# Reading a nanobody interface on a helical DUF2508 protein

The two chains come first, each numbered sequentially from its first residue.

Target, a DUF2508 family protein from unclassified Lachnospiraceae: MIFSSRGKKEQALPCFQNDVRAELTELKQRMNEAYARLDYTTDPMLIDSCIYEINATSLRYEYLLGQLKKL

Starting nanobody: DVQLVESGGGLVQAGGSLRLSCAASGFVSKILYMYWGRQAPGKGREWVSGIKVSNGETAYASSVKGRFTISRDNAKNTLYLQMNNLKPEDTALYYCVKLAIRLDEDGEDEILYFYWGQGTQVTVSS

This is the structural model for those sequences.
């Protein structure tokens, strides 16, 4: 059982990976949507909001991807 | 990995000018957006000015419009900020940022990624 030390839930290991991959897909979608708003927004507060959202989303994406690679 | 390095900061009297530059340690492909931000002592980060790479459109925070000019060297993607008529409230750490598309850690998908500079200090004395 290769992933027992990581997951603690052998049966849930494929489900856990699917949950993380679903979140990665959602984060990528959120990144792209925030960039689309950044691309057409001229209000400084909204520009700032888009920048924070892309940055936070990108960091979480890389974190979760890193967790998945440890499996 | 690529690092962004700012230069051109310093101490200047109110009403003076400075020109900031941002260079990269290597090539960054698929750059979409480049901007300057600043962080004053005890305050959060503030977006100052940005350039959309696709069409060259520029935008400015209302506090700097008419005084600051963002530009780039197309060949090198070096980013500049010309700061004129500086005020004490412009005192901050100024940092450059480039938003690009790159492959994720697995090399499987393209994602948006920010390259950050460490910043250059601008201090405007009254």

## The site and the starting contacts

The binding site lies mostly on helices of the target. It mixes a greasy surface (Met31, Leu38, Ile47, Ile51, Ile54, Leu65) with aromatic residues (Tyr35, Tyr52, Tyr61) and charged ones: Arg21, Lys28 and Lys69 are basic, Asp39 and Glu62 acidic.

The nanobody meets it with all three CDRs and some framework. In CDR1, Tyr33 packs on the target's Leu38 and Tyr35 on its Ile51. In CDR2, Lys52 hydrogen-bonds to the backbone of the target's Asp39. CDR3 does most of the work, with Leu99, Ile111, Leu112 and Phe114 on the greasy surface and several acidic residues near the target's lysines.

Nobody has measured binding for any protein described here; structures and outcomes alike are computed. Each mutant is compared with the baseline, the best design so far, which at first is the starting nanobody.

## Across the three loops

The first mutant combines p.Lys52Arg/p.Asp104Ile/p.Phe114Tyr, one mutation in CDR2 and two in CDR3. Its predicted affinity is far lower, and the baseline stays. In the baseline, Lys52 holds the backbone of the target's Asp39, Asp104 hydrogen-bonds to Tyr61, and Phe114 packs on Ile51, Ile54 and Asn55. The model finds no reliable arrangement for the mutant, so its new contacts can't be read. Isoleucine cannot replace the hydrogen bond made by the Asp104 side chain, which may contribute, but the three mutations can't be separated.

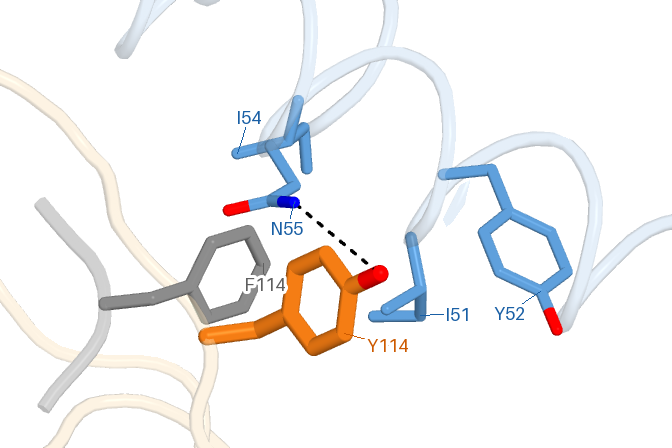
Close-up of p.Phe114Tyr beside the target's Ile51, Tyr52, Ile54 and Asn55, with the old side chain gray, the new one orange and the target blue. The close-ups each come from a single predicted structure, whose polar contacts are dashed; the description keeps to bonds found in a majority of the models.

Next comes p.Tyr35Gln/p.Asp106Asn/p.Ile111Tyr, which touches CDR1 and CDR3. Computed binding goes down sharply, and the baseline is kept. Before the change, Tyr35 packs on the target's Ile51, Asp106 forms a salt bridge with Lys69, and Ile111 packs on Met31, Tyr61 and Glu62. Again the model settles on no dependable pose. Asparagine has no charge to pair with Lys69, and glutamine is a polar replacement on a greasy contact; either could matter, and the combination hides which does.

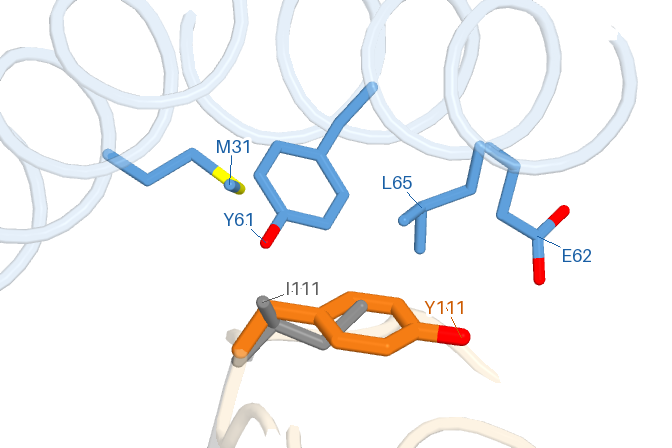
Close-up of p.Ile111Tyr, with the target's Met31, Tyr61, Glu62 and Leu65.

## The center of CDR3 and its acidic neighbor

A single mutation follows: p.Leu112Val, in the middle of the CDR3 contact. The modelled interface deteriorates, so the baseline is unchanged. Leu112 packs on the target's Met31, Tyr35 and Ile54, while its backbone hydrogen-bonds to Ser58. Valine keeps only the Met31 contact. Being shorter, it probably fills less of the greasy pocket, and nearby Leu99 and Phe114 each lose a contact too.

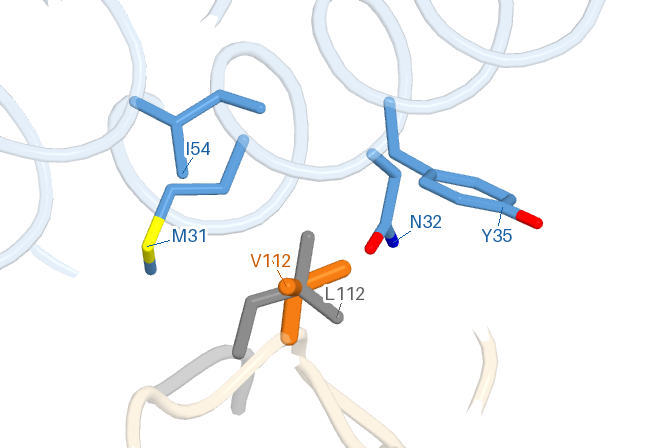
Close-up of p.Leu112Val near the target's Met31, Asn32, Tyr35 and Ile54.

In p.Asp106Leu, an acidic CDR3 residue becomes a greasy one. Predicted affinity is higher, and this mutant becomes the new baseline. Asp106 forms a salt bridge with the target's Lys69 and packs on Leu65 and Lys69. Leu106 gives up the salt bridge but keeps both packing contacts. A likely reason is that a nonpolar side chain suits Leu65 and the carbon-rich part of Lys69. Elsewhere, the binder's Glu108 now pairs with the target's Arg21.

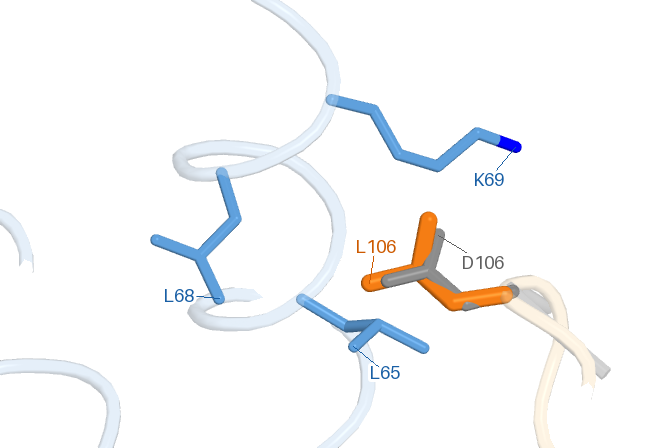
Close-up of p.Asp106Leu against the target's Leu65, Leu68 and Lys69.

Now p.Leu99Arg is tried at the start of CDR3. Computed binding falls a long way; the baseline remains. Leu99 packs on the target's Tyr35 and Ile54, and the model offers no trustworthy pose once it is arginine. The probable cause is a long, charged side chain placed where the surroundings are mainly nonpolar.

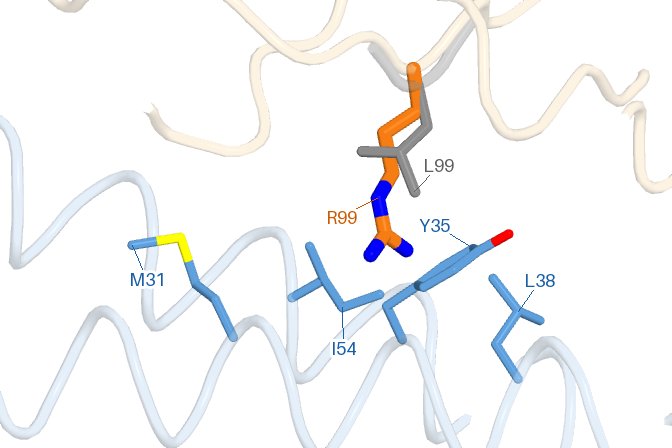
Close-up of p.Leu99Arg, laid onto the earlier design's pose, with the target's Met31, Tyr35, Leu38 and Ile54.

## The acidic stretch of CDR3

Three aromatic residues arrive together in p.Glu105Tyr/p.Leu106Trp/p.Glu110Tyr. The modelled interface deteriorates, and the baseline carries on. Glu105 sits uncomfortably close to the target's Glu62 but also forms a salt bridge with Lys69, whereas Glu110 has little contact with Lys28. In the mutant, the backbones of Tyr105 and Tyr110 hydrogen-bond to Glu62 and Lys28, and Trp106 adds packing on Gly66. Losing the negative charge that pairs with Lys69 may outweigh these gains, though the blame can't be assigned to one mutation.

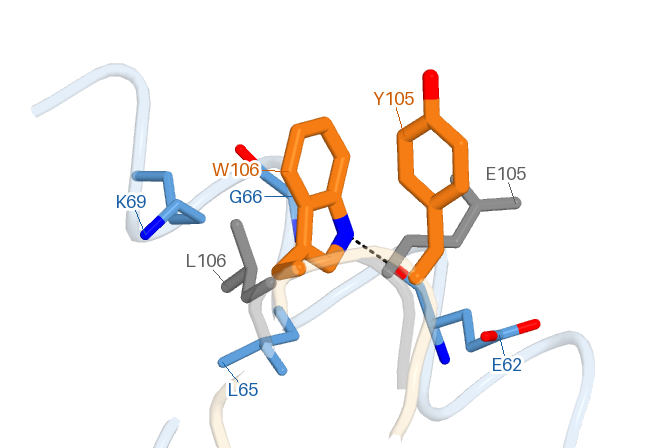
Close-up of p.Leu106Trp and p.Glu105Tyr, the old binder laid onto the new pose, with the target's Glu62, Leu65, Gly66 and Lys69.

With p.Asp104Ala, one CDR3 side chain is cut back almost completely. Predicted affinity is far lower, so the baseline stands. Asp104 hydrogen-bonds to the target's Tyr61 and packs on Tyr61 and Leu65; Ala104 only grazes that area. Alanine cannot make the side-chain hydrogen bond, which is the simplest explanation. New polar contacts from the binder's Arg102, Asp109 and Glu110 do not make up for it.

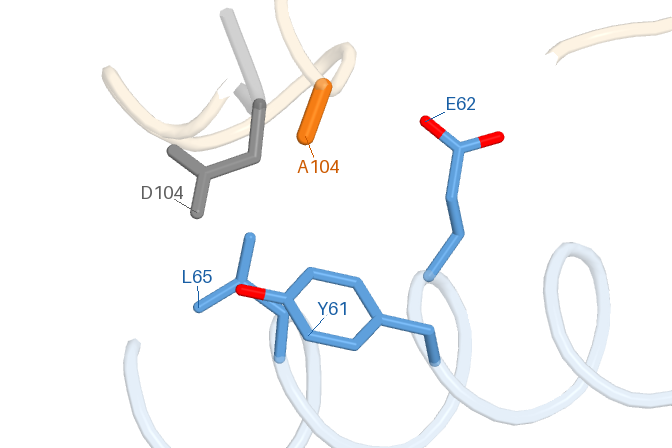
Close-up of p.Asp104Ala beside the target's Tyr61, Glu62 and Leu65.

A subtler change, p.Ile111Leu, swaps one greasy CDR3 residue for another of the same size. Computed binding goes down, and the baseline keeps its isoleucine. Ile111 packs on the target's Tyr61, while Leu111 packs on Met31 as well. The local contacts therefore don't explain the drop. The salt bridge between Glu108 and the target's Arg21 disappears, but whether that matters is unclear from this mutant.

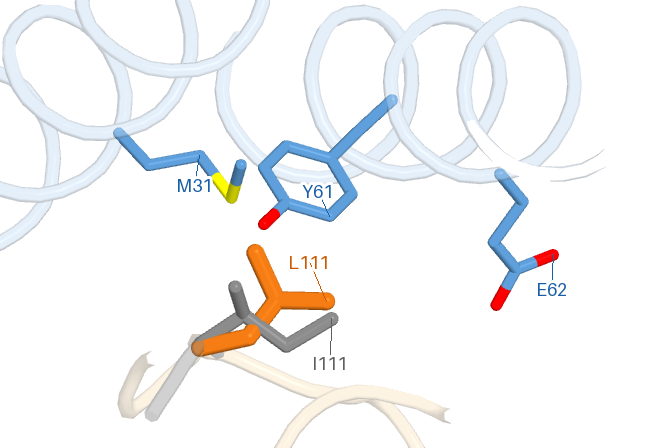
Close-up of p.Ile111Leu near the target's Met31, Tyr61 and Glu62.

The mutation p.Glu108Tyr removes that salt bridge directly. Predicted affinity is essentially unchanged, and the baseline is retained. Instead of pairing with the target's Arg21, Tyr108 packs on Leu65 and Leu68. One kind of contact may simply compensate for the other: charge pairing is lost, nonpolar contact is gained.

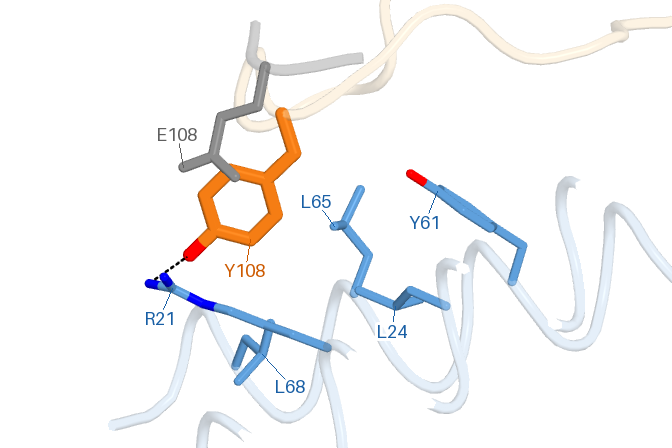
Close-up of p.Glu108Tyr with the target's Arg21, Leu24, Tyr61, Leu65 and Leu68.

## Position 114 and CDR1

Near the end of CDR3, p.Phe114Pro replaces a large aromatic side chain with a compact one. The modelled interface improves, and the mutant is the next baseline. Phe114 packs on the target's Ile54 and Asn55; Pro114 touches Ser58 instead. Around it, Tyr35 gains a hydrogen bond to Asn55, and the backbones of Leu32 and Trp47 gain hydrogen bonds to Tyr35 and Asp48 of the target. Less bulk at position 114 may allow these contacts, although Leu99 and Leu112 each lose one.

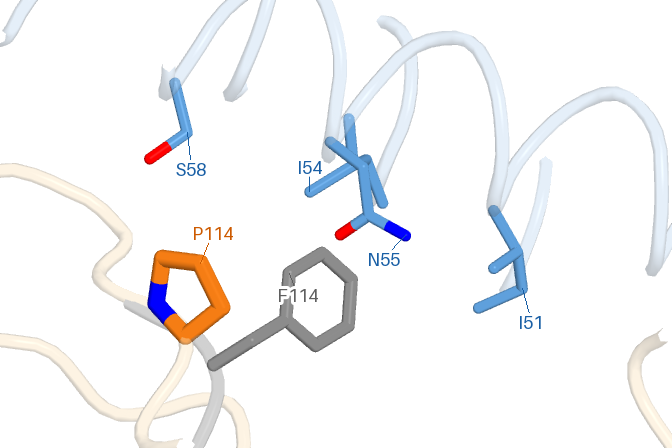
Close-up of p.Phe114Pro around the target's Ile51, Ile54, Asn55 and Ser58.

From there, p.Pro114Gly removes the side chain altogether. Computed binding goes down, and proline stays in the baseline. The packing on the target's Ser58 gives way to a backbone hydrogen bond from Gly114 to Asn55, and the whole pose shifts. Hydrogen bonds from Leu32, Tyr35 and Arg45 are lost along the way. Glycine has no side chain to pack with and is more flexible, which probably counts against it.

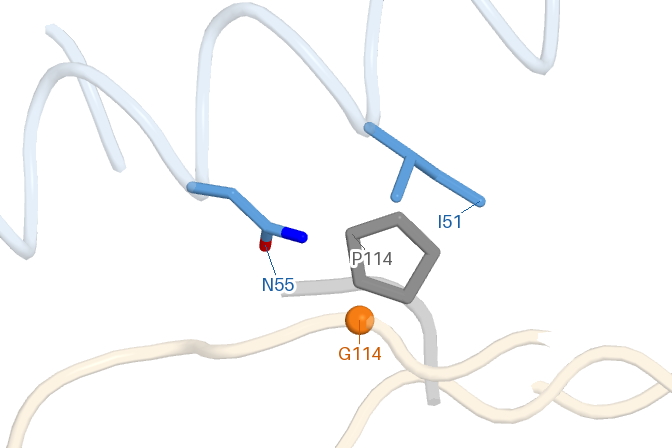
Close-up of p.Pro114Gly, the old binder laid onto the new pose, with the target's Ile51 and Asn55.

In CDR1, p.Tyr33Leu exchanges an aromatic side chain for a smaller aliphatic one. Predicted affinity is much lower, and the baseline holds. Tyr33 packs on the target's Leu38, but Leu33 has only marginal contact with it. The smaller side chain probably covers too little surface. The backbone hydrogen bonds from Leu32 and Trp47 are also gone, while Leu99 and Leu112 regain some packing.

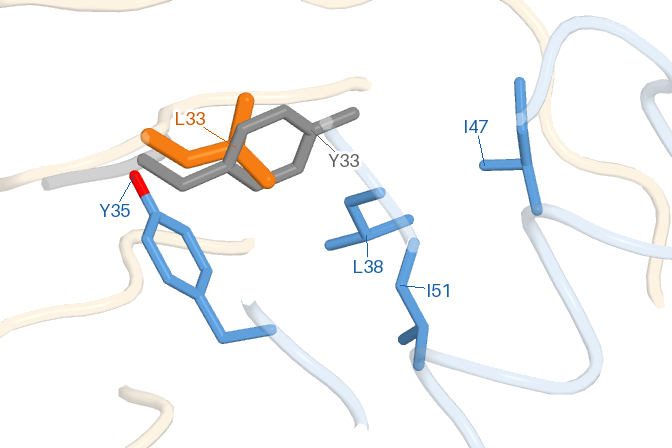
Close-up of p.Tyr33Leu next to the target's Tyr35, Leu38, Ile47 and Ile51.

Mutations in all three CDRs meet in p.Tyr35His/p.Ser54Asn/p.Pro114Val. The modelled interface improves, making this the new baseline. His35 still packs on the target's Ile51 but loses the hydrogen bond to Asn55. Asn54 hydrogen-bonds to Asp39, where Ser54 had no steady contact, and Val114 packs on Ile54 and Asn55 instead of Ser58. The polar contact and the compact nonpolar side chain both look helpful, but their separate shares are unknown.

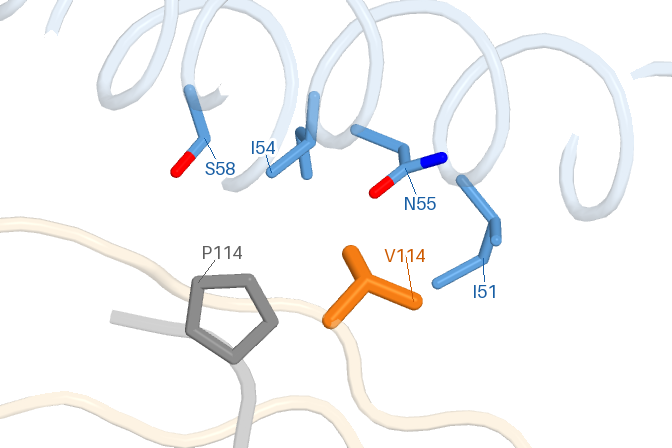
Close-up of p.Pro114Val among the target's Ile51, Ile54, Asn55 and Ser58.

## The outer face of CDR3

Position 106 is tested alone with p.Leu106Trp. Predicted affinity barely moves, and leucine remains in the baseline. Leu106 packs on the target's Leu65 and Lys69; Trp106 keeps both and adds Gly66. Both side chains are largely nonpolar, which probably explains why either is tolerated. The larger one brings no clear benefit, and contacts made by Tyr33, Trp47 and Lys52 are lost elsewhere.

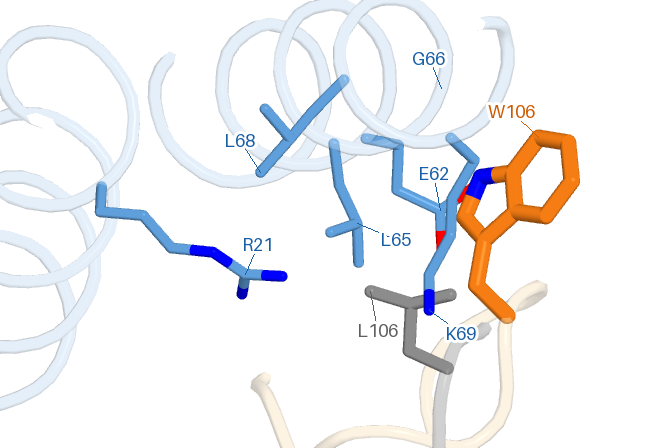
Close-up of p.Leu106Trp with the target's Arg21, Glu62, Leu65, Gly66, Leu68 and Lys69.

At position 108, p.Glu108Asp keeps the negative charge but shortens the side chain. Computed binding stays level, leaving the baseline as it was. Glu108 forms a salt bridge with the target's Arg21, and Asp108 has no steady contact, perhaps because it is shorter. That salt bridge seems to add little to the prediction.

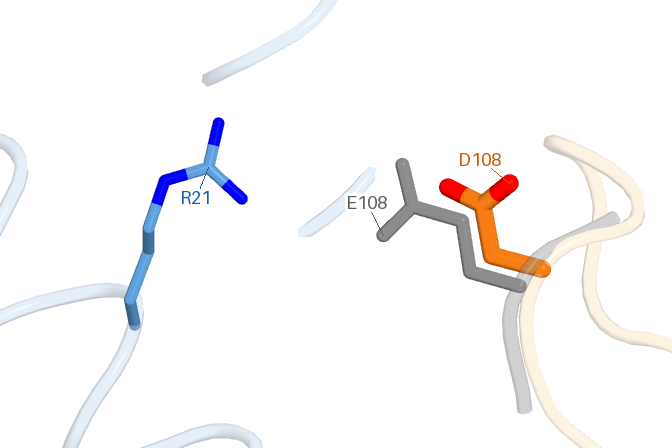
Close-up of p.Glu108Asp and the target's Arg21.

With p.Tyr113Trp, one aromatic CDR3 residue replaces another. The modelled interface is neither clearly better nor clearly worse, so the baseline keeps tyrosine. Tyr113 packs on the target's Glu62 and hydrogen-bonds to it. Trp113 packs on Ser58, Leu59 and Glu62, but without that hydrogen bond. Broader packing may offset the lost polar contacts, which include the one between Asn54 and Asp39.

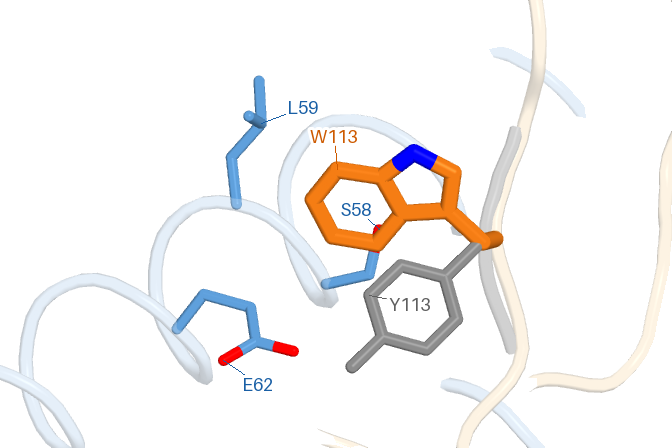
Close-up of p.Tyr113Trp near the target's Ser58, Leu59 and Glu62.

The same position then receives a polar, nonaromatic residue in p.Tyr113Gln. Predicted affinity again holds about steady, and the baseline does not change. Gln113 makes no steady contact with the target, so both of Tyr113's interactions with Glu62 vanish. Arg102 now forms a salt bridge with Glu62 and Ile111 packs on it, which may compensate.

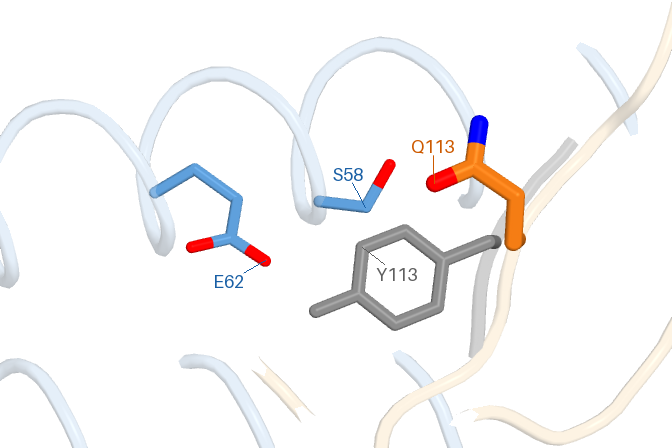
Close-up of p.Tyr113Gln by the target's Ser58 and Glu62.

## Position 114 and the ends of CDR3

Position 114 returns with p.Val114Tyr, a compact side chain giving way to a large aromatic one. Computed binding drops steeply; valine stays in the baseline. Val114 packs on the target's Ile54 and Asn55, while Tyr114 packs on Ile51 and Asn55. Meanwhile the framework residue Trp116 loses its packing on Ile51 and Tyr52. The bulk of tyrosine is the likely problem, perhaps at its neighbor's expense.

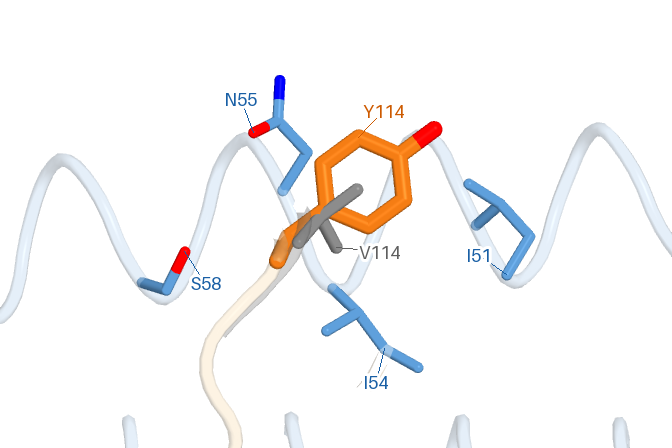
Close-up of p.Val114Tyr with the target's Ile51, Ile54, Asn55 and Ser58.

Three CDR3 positions change in p.Leu99Asn/p.Asp104Leu/p.Leu106Lys. Predicted affinity is far lower, and the baseline survives. Leu99 packs on the target's Tyr35 and Ile54, Asp104 hydrogen-bonds to Tyr61, and Leu106 packs on Leu65 and Lys69. No reliable pose emerges for the mutant. Lysine at 106 would bring a positive charge toward the target's own Lys69, a plausible handicap, but the effect belongs to all three mutations together.

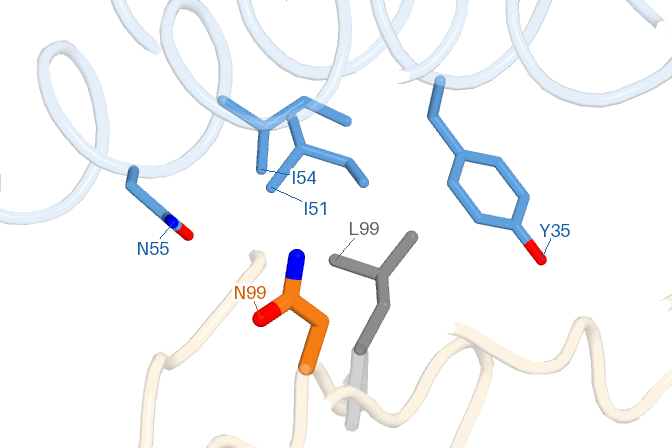
Close-up of p.Leu99Asn beside the target's Tyr35, Ile51, Ile54 and Asn55.

## The final design and what the site wants

The best design overall is the baseline carrying p.Tyr35His/p.Ser54Asn/p.Asp106Leu/p.Phe114Val relative to the start. Its predicted affinity is far higher than the starting nanobody's, and its modelled pose is confident.

Final nanobody: DVQLVESGGGLVQAGGSLRLSCAASGFVSKILYMHWGRQAPGKGREWVSGIKVNNGETAYASSVKGRFTISRDNAKNTLYLQMNNLKPEDTALYYCVKLAIRLDELGEDEILYVYWGQGTQVTVSS

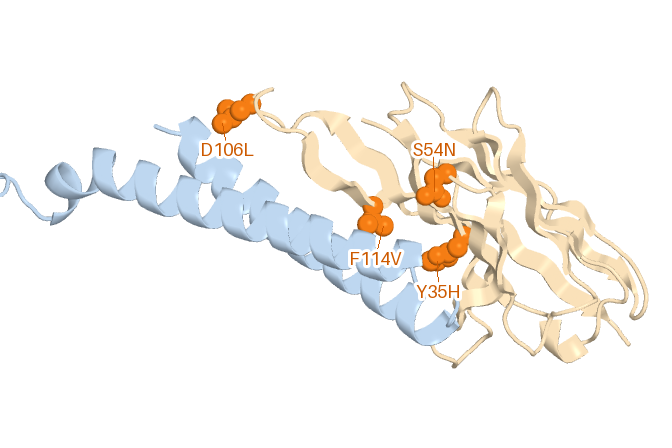
The whole final complex, with the target pale blue, the binder pale orange and the side chains that differ from the start shown as orange spheres.

The predictions favor a greasy CDR3 center that fits the target closely. Leucine suits position 112, where even valine costs affinity, and position 99, where arginine does badly. Position 111 favors isoleucine over leucine, for reasons the contacts don't show.

Beside this center, the predictions favor keeping Asp104, whose side chain hydrogen-bonds to the target's Tyr61; alanine alone is very costly there. Position 106 wants a nonpolar side chain against Leu65 and Lys69: leucine improves on aspartate, and tryptophan does about as well as leucine. Position 114 wants something compact but not absent. Proline beats both phenylalanine and glycine, valine does well in a combination, and tyrosine is strongly disfavored in valine's place.

In CDR1, Tyr33 looks important over Leu38, and leucine is a poor substitute. His35 and Asn54 belong to a favorable combination, so their individual value remains open, as does the need for Lys52, which was changed only alongside other residues. Positions 108 and 113 appear tolerant: losing their contacts with Arg21 or Glu62 changes little, which leaves them free to serve other design needs.

What the predictions advise against is charge in the greasy center, large aromatics at 114, and trimming the side chains at 33, 104 or 112.